# Shaping a minibinder for a family 42 glycoside hydrolase protein

A loop tryptophan stood out at the binding site on the target, a bacterial glycoside hydrolase family 42 N-terminal domain-containing protein. The site also offered a strand available for backbone pairing and several arginines.

Target sequence: MGVAFDDGSNPVAHGPAPFPSATPIAGVNFDVSRRLDDSALDALVGNGVSWIALIPYGRQPRFDIAEIQLRPTNGRWGETDVGLSEITSRARARGIRTLLKPHVWLLEEVPGEWRGTISFDTETEWQDWEADYCLFILHHAELAQSNDVDMFSVGVELHRAVSDRPDFWRELIERYGWFMMVPSPTGPTGIEN

Starting minibinder, 63 residues: MSKKKKIEHEQRSDVIFSEKTVEEIAKDKEEEGKDMGLKLKSYEKIGENLYVLNLESTYYVYV

Backbone model:
């Protein structure tokens, strides 16, 4: 509905009713290395942050190796089950909404390859990967549900996997759509199909 | 599958809570996103141990 002008003639689309002059900043990714202090969350509120995105990682050896491992108790605190649960609760106490958007992290760098180029030569490899991905997503969907996370993304930036395996993604979205307790996700980073 | 690739640039802001120096945070973040060509463009400290990093990633997509 908005109009995008880039030359300083922002239409404001304008008028107090549709665009309040103090519109809060849209959500930010929130990366938490150790158990956070309340002052950090207070600073987010003070800076107008109303949504945070939390990003746990499934670890895959290479773009073309059909294996995803979870580390729900190890690593950066904000990526652990305990950390995700605690951040969500403390953010909600301050009126900050949360998006949980699990990502795949490729452990070995191959030039030109990234999570968007994950692909496999055989149906067996795809099926193995899809099984691991389902376990990864199920784990975090259950975490999101048990913590009343406001929005959940079933995939982020998996371009080749989405284009090559559309039936898998359709089924995954249909199965886990029940974990999204808020209106249709329009978050800045979710892959919704 | 399309045979064409194009380079995409994506900008984002991450908020980082960490006791490391901003230099160490930036180094860690760029290494973490190396496969996506992630680079720090600017940063701002917004609280104790709390930084906003403005980042840009560069990666290929098929068209």
């Amino acid at each position: 509905m908005g109009v995008a002008f880039d030359d300083g003639s922002n239409p404001v689309a304008h008028g107090p009713a549709p665009f309040p002059s103090a519109t809060p900043i849209a959500g930010v990714n929130f990366d938490v290395s150790r158990r956070l202090d309340d002052s950090a969350l207070d600073a987010l509120v003070g800076n107008g942050v109303s949504w945070i995105a939390l990003i746990p990682y499934g670890r895959q050896p290479r773009f073309d190796i059909a294996e995803i491992q979870l580390r729900p108790t190890n690593g950066r605190w904000g990526e652990t089950d305990v950390g995700l649960s605690e951040i969500t609760s403390r953010a909600r106490a301050r009126g900050i909404r949360t998006l949980l958007k699990p990502h795949v992290w490729l452990l070995e760098e191959v030039p030109g390859e990234w999570r968007g180029t994950i692909s496999f030569d055989t149906e067996t490899e795809w099926q193995d990967w899809e099984a691991d991905y389902c376990l990864f997503i199920l784990h975090h969907a259950e975490l999101a549900q048990s913590n009343d996370v406001d929005m959940f993304s079933v995939g982020v930036e998996l371009h080749r996997a989405v284009s090559d395996r559309p039936d898998f993604w359709r089924e995954l979205i249909e199965r886990y759509g029940w974990f999204m307790m808020v209106p249709s996700p329009t978050g800045p980073t979710g892959i919704e199909n | 599958m399309s045979k064409k690739k194009k380079i995409e640039h994506e900008q984002r802001s991450d908020v980082i809570f960490s006791e490391k120096t901003v230099e160490e945070i930036a180094k860690d973040k760029e290494e973490e996103g190396k496969d996506m060509g992630l680079k720090l463009k600017s940063y701002e400290k917004i609280g104790e141990n709390l930084y906003v990093l403005n980042l840009e990633s560069t990666y290929y997509v098929y068209v």

Every structure and binding outcome described here was computed rather than measured.

At the start, binder V15 and F17 formed backbone hydrogen bonds along target N29, D31 and S33, while binder D35, M36, Y59 and Y60 gathered around the tryptophan, target W114. Each step changed the working design, meaning the best one so far, and was compared with it.

## 1. D35S/Y59F/Y60E

D35S/Y59F/Y60E left predicted binding about the same and was not kept. Binder F59 still rested against target W114, suggesting that the tyrosine hydroxyl was dispensable. Binder S35 and E60 only grazed W114, and position 60 lost its backbone hydrogen bond, with no clear net cost.

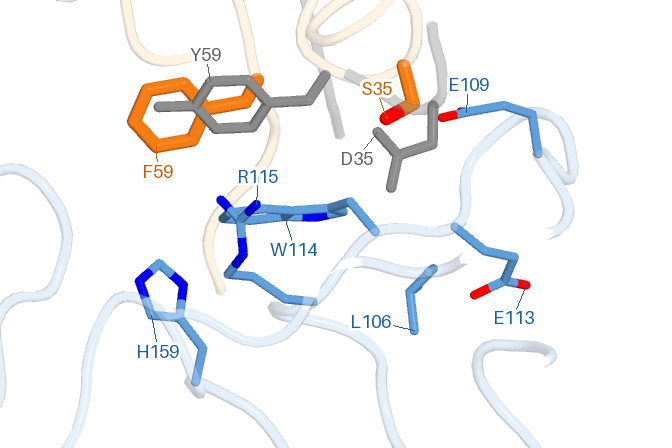
D35S and Y59F near target E109, E113 and W114, with old side chains gray, new ones orange and target residues blue. Each close-up shows one of several predicted models, with close polar atoms joined by dashes; the description keeps to bonds found in a majority of the models.

## 2. E32D/I46V/N49Q

E32D/I46V/N49Q greatly underperformed in silico. Binder E32 had formed a salt bridge with target R76, binder I46 had touched target N47, and binder N49 had brushed target R34. The variant could not be placed reliably on the target, and no single change could be blamed.

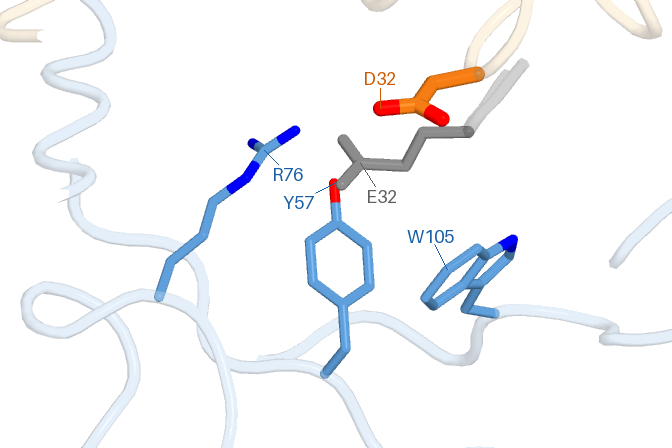
E32D beside target Y57, R76 and W105.

## 3. Y59D

Y59D gave a poorer predicted binder. Binder Y59 had lain against target W114, and the variant had no dependable binding geometry. Since phenylalanine was tolerated in step 1, this position probably needed a broad nonpolar surface, which a small, charged aspartate lacks.

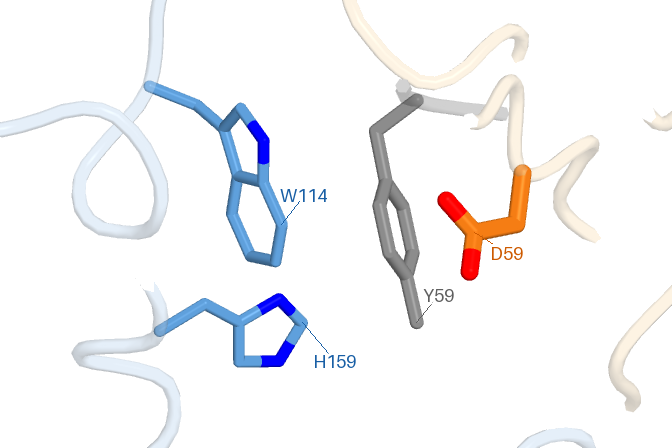
Y59D with target W114 and H159.

## 4. I46N/Y60H

With I46N/Y60H, the design was far less likely to bind, by the model. Binder I46 had met target N47, while binder Y60 had contacted target G112 and W114. The new contacts were uncertain. Steps 2 and 4 both replaced I46, casting suspicion on its loss, though neither isolated it.

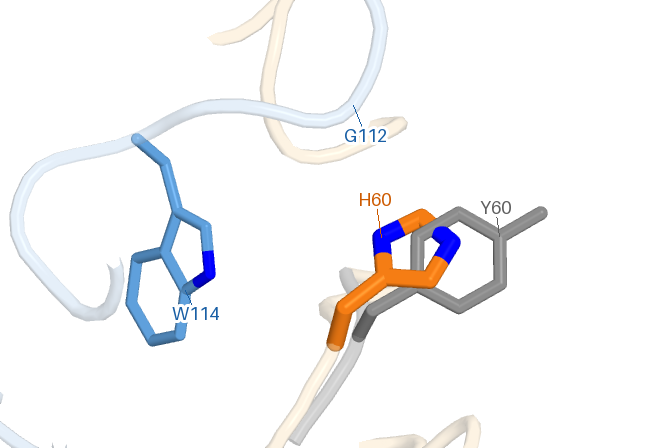
Y60H near target G112 and W114.

## 5. E32D

E32D alone made little difference in silico and was set aside. From the binder's helix, the shorter acid still reached target R76 and W105, although the binder shifted and lost some contacts elsewhere. The setback in step 2 therefore probably involved its other changes, or the combination.

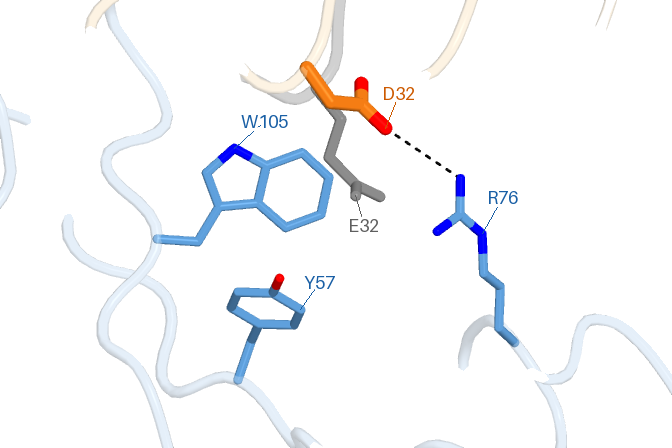
E32D among target Y57, R76 and W105.

## 6. E19D

E19D produced a better predicted binder, which became the working design. Both acids in this binder loop lay against target R34 and formed a salt bridge with it, so the contacts did not explain the gain. Aspartate, one methylene shorter, may have given up less flexibility to make the same pairing.

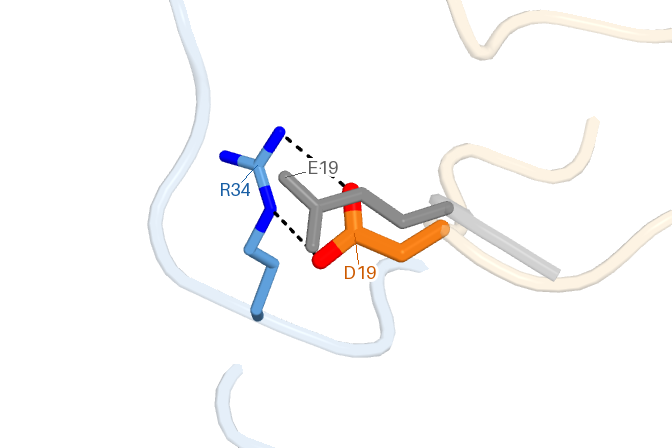
E19D next to target R34.

## 7. S18Q/V61T

The S18Q/V61T variant was expected to be a much weaker binder. Binder Q18 made fuller contact with target S33 than serine had, and binder T61 stayed against target H159, but binder F17 lost touch with target D37. Added bulk beside F17 or added polarity at position 61 could have been responsible.

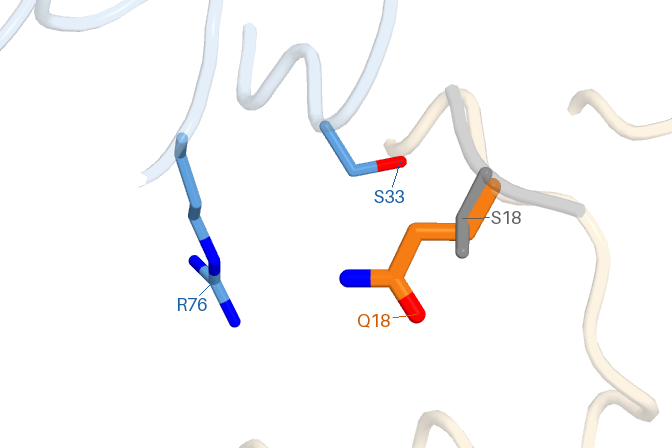
S18Q with target S33 and R76.

## 8. D35R

D35R underperformed by a wide margin in silico. This binder loop residue left target W114 for a salt bridge with target E109. The binder shifted, and its K29 and E32 lost their salt bridges to target D31 and R76, respectively. The new charge pair apparently could not repay that disruption.

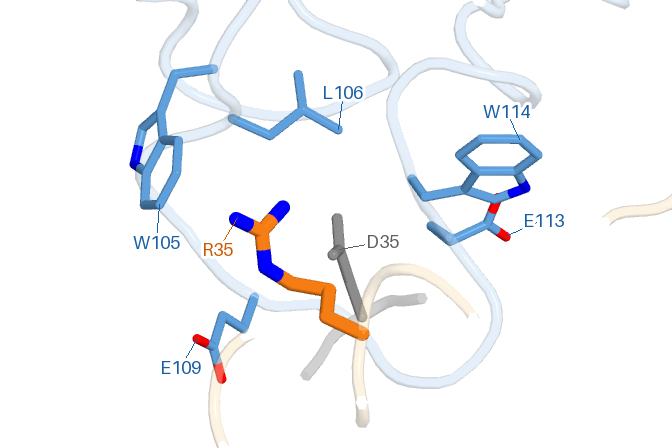
D35R near target W105, E109 and W114.

## 9. R12K/I16M/K29P

R12K/I16M/K29P made binding far less likely, by the model. Binder R12 had skimmed target N29, and binder I16 and K29 had both met target D31. No trustworthy complex emerged. Proline cannot supply lysine's salt bridge and tends to break helices, making K29P in the binder's helix a plausible but unproven cause.

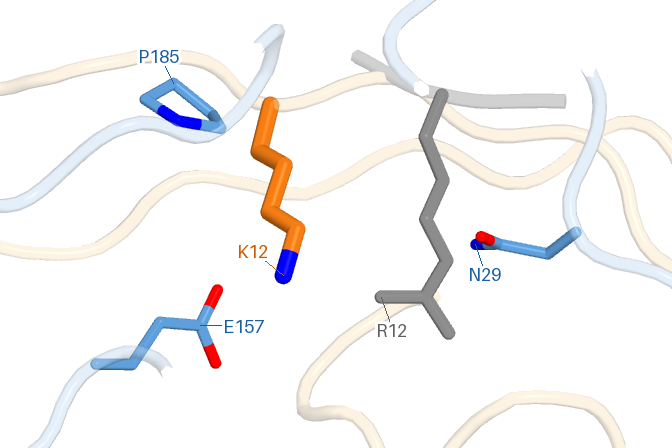
R12K laid onto the earlier design's pose, near target N29, E157 and P185.

## 10. F17K/K34Y/M36L

F17K/K34Y/M36L yielded a far poorer predicted binder. Binder F17 had nestled among target F30, V32, L36 and A40, binder K34 had paired with target E109, and binder M36 had touched target W114. The variant's placement was unresolved. Lysine probably suited the nonpolar patch badly, though the other changes may have contributed.

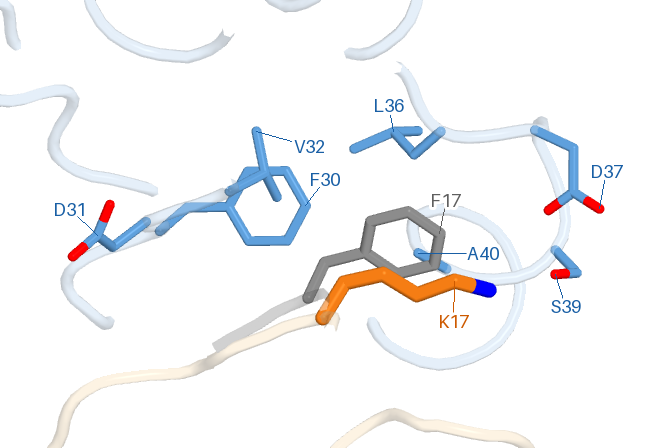
F17K amid target F30, V32, L36 and A40.

## 11. S18Y

S18Y was expected to give a weaker binder. Where serine had only brushed target S33, binder Y18 pressed against it and hydrogen-bonded to target D31 and R76. These added contacts did not explain the decline, but together with step 7 the result suggested that this loop position preferred a small residue.

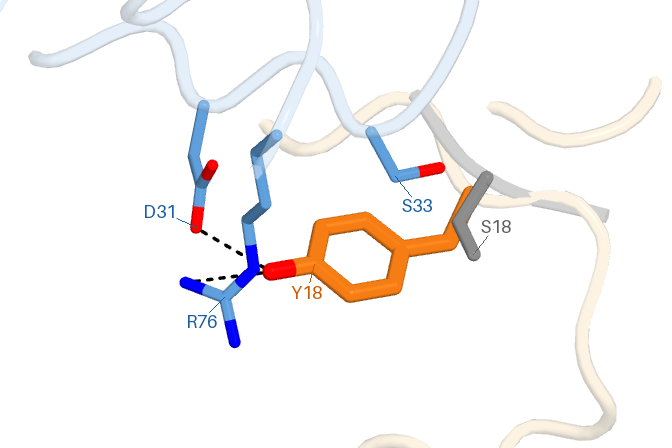
S18Y beside target D31, S33 and R76.

## 12. K3W/I16W

In silico, K3W/I16W heavily underperformed the working design. Binder W3 replaced a positive charge near target R160 with packing against R160 and S163. Binder W16 kept its contact with target D31 and also reached R76. Large rings may have fitted these polar surroundings poorly, although neither was tested alone.

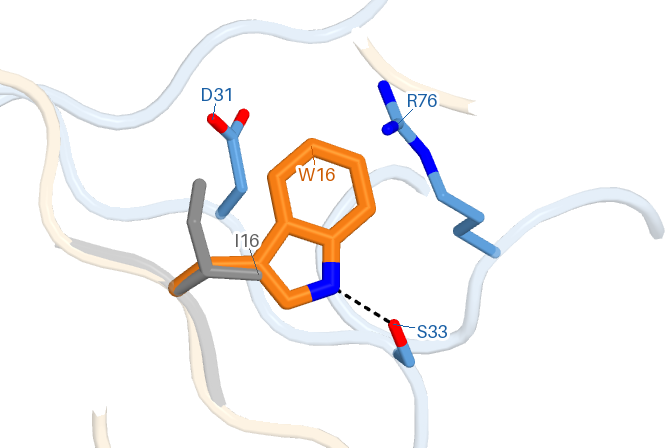
I16W with target D31, S33 and R76.

## 13. K3R/I16V/Y62D

K3R/I16V/Y62D outperformed the working design in silico and was carried forward with E19D. Binder R3 remained near the like-charged target R160 but gained a salt bridge to target D164. Binder D62 exchanged tyrosine's packing against target T117 and R160 for a salt bridge with R160, while binder V16 still touched target D31. Better charge matching was a reasonable explanation, but the credit belonged to the set.

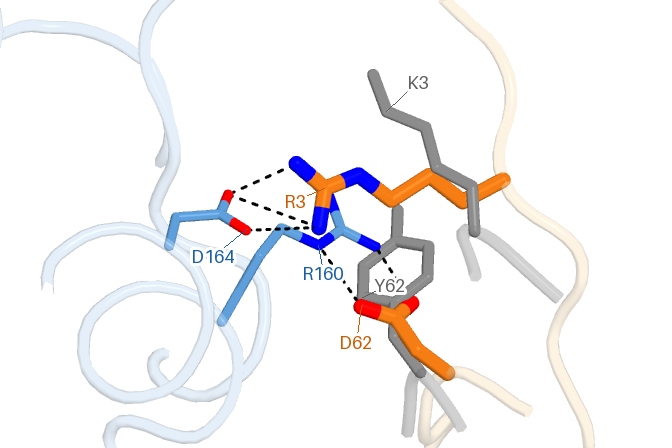
K3R and Y62D near target R160 and D164, with the old binder laid onto the new pose.

## 14. N54T/Y60T

N54T/Y60T was about as likely to bind, by the model, and was not adopted. Binder position 54 had no lasting target contact either way. Binder T60 lost contact with target G112 but kept the backbone hydrogen bond to W114, suggesting that the ring here mattered little.

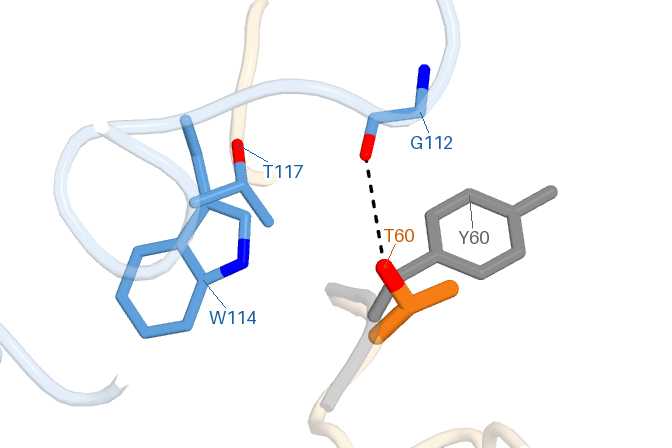
Y60T near target G112, W114 and T117.

## 15. S13T/V15A

The S13T/V15A variant was a better predicted binder and was kept. Binder S13 had scarcely reached target N29, whereas T13 paired with it backbone to backbone and leaned on target V28. Binder A15 preserved valine's packing against target V28 and F30, along with its backbone bonds. Threonine favors strands and may have helped extend the pairing, though the changes were not separated.

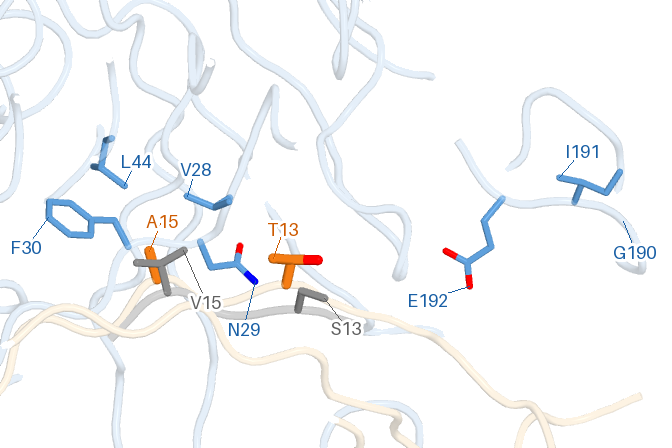
S13T and V15A alongside target V28, N29 and F30.

## The resulting design

The best design combined K3R/S13T/V15A/I16V/E19D/Y62D and was expected to be a much stronger binder than the start. Its interface was predicted with confidence, although the bridge from binder R3 to target D164 did not persist.

Final sequence: MSRKKKIEHEQRTDAVFSDKTVEEIAKDKEEEGKDMGLKLKSYEKIGENLYVLNLESTYYVDV

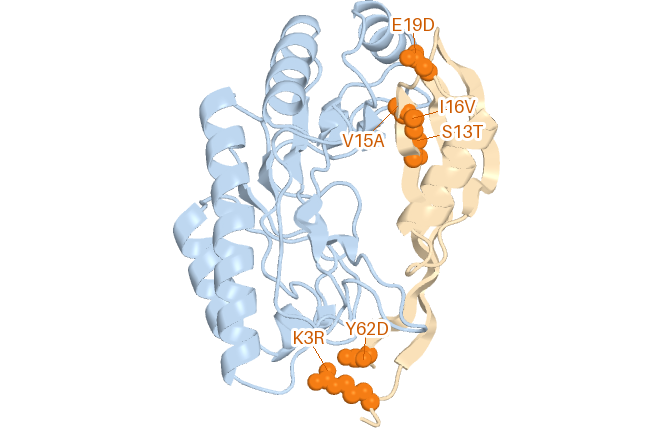
The whole final complex, with the target pale blue, the binder pale orange and side chains that differ from the start as orange spheres.

## What this target wants from a binder

The predictions favored a binder strand paired with target N29, D31 and S33, carrying threonine at 13, compact nonpolar residues at 15 and 16, and phenylalanine at 17 against the hydrophobic patch. They also favored an aromatic ring at binder position 59 against target W114, while binder position 60 appeared more permissive.

Around these contacts, the preferred designs matched charges. Binder D19, an acid at 32 and D62 met target R34, R76 and R160, respectively, and binder K29 and K34 met target D31 and E109.

In the binder, the predictions argued most directly against aspartate at 59, arginine at 35 and tyrosine at 18. Combined changes also cautioned, less conclusively, against replacing I46 or introducing lysine at 17, proline at 29, or tryptophans at 3 and 16.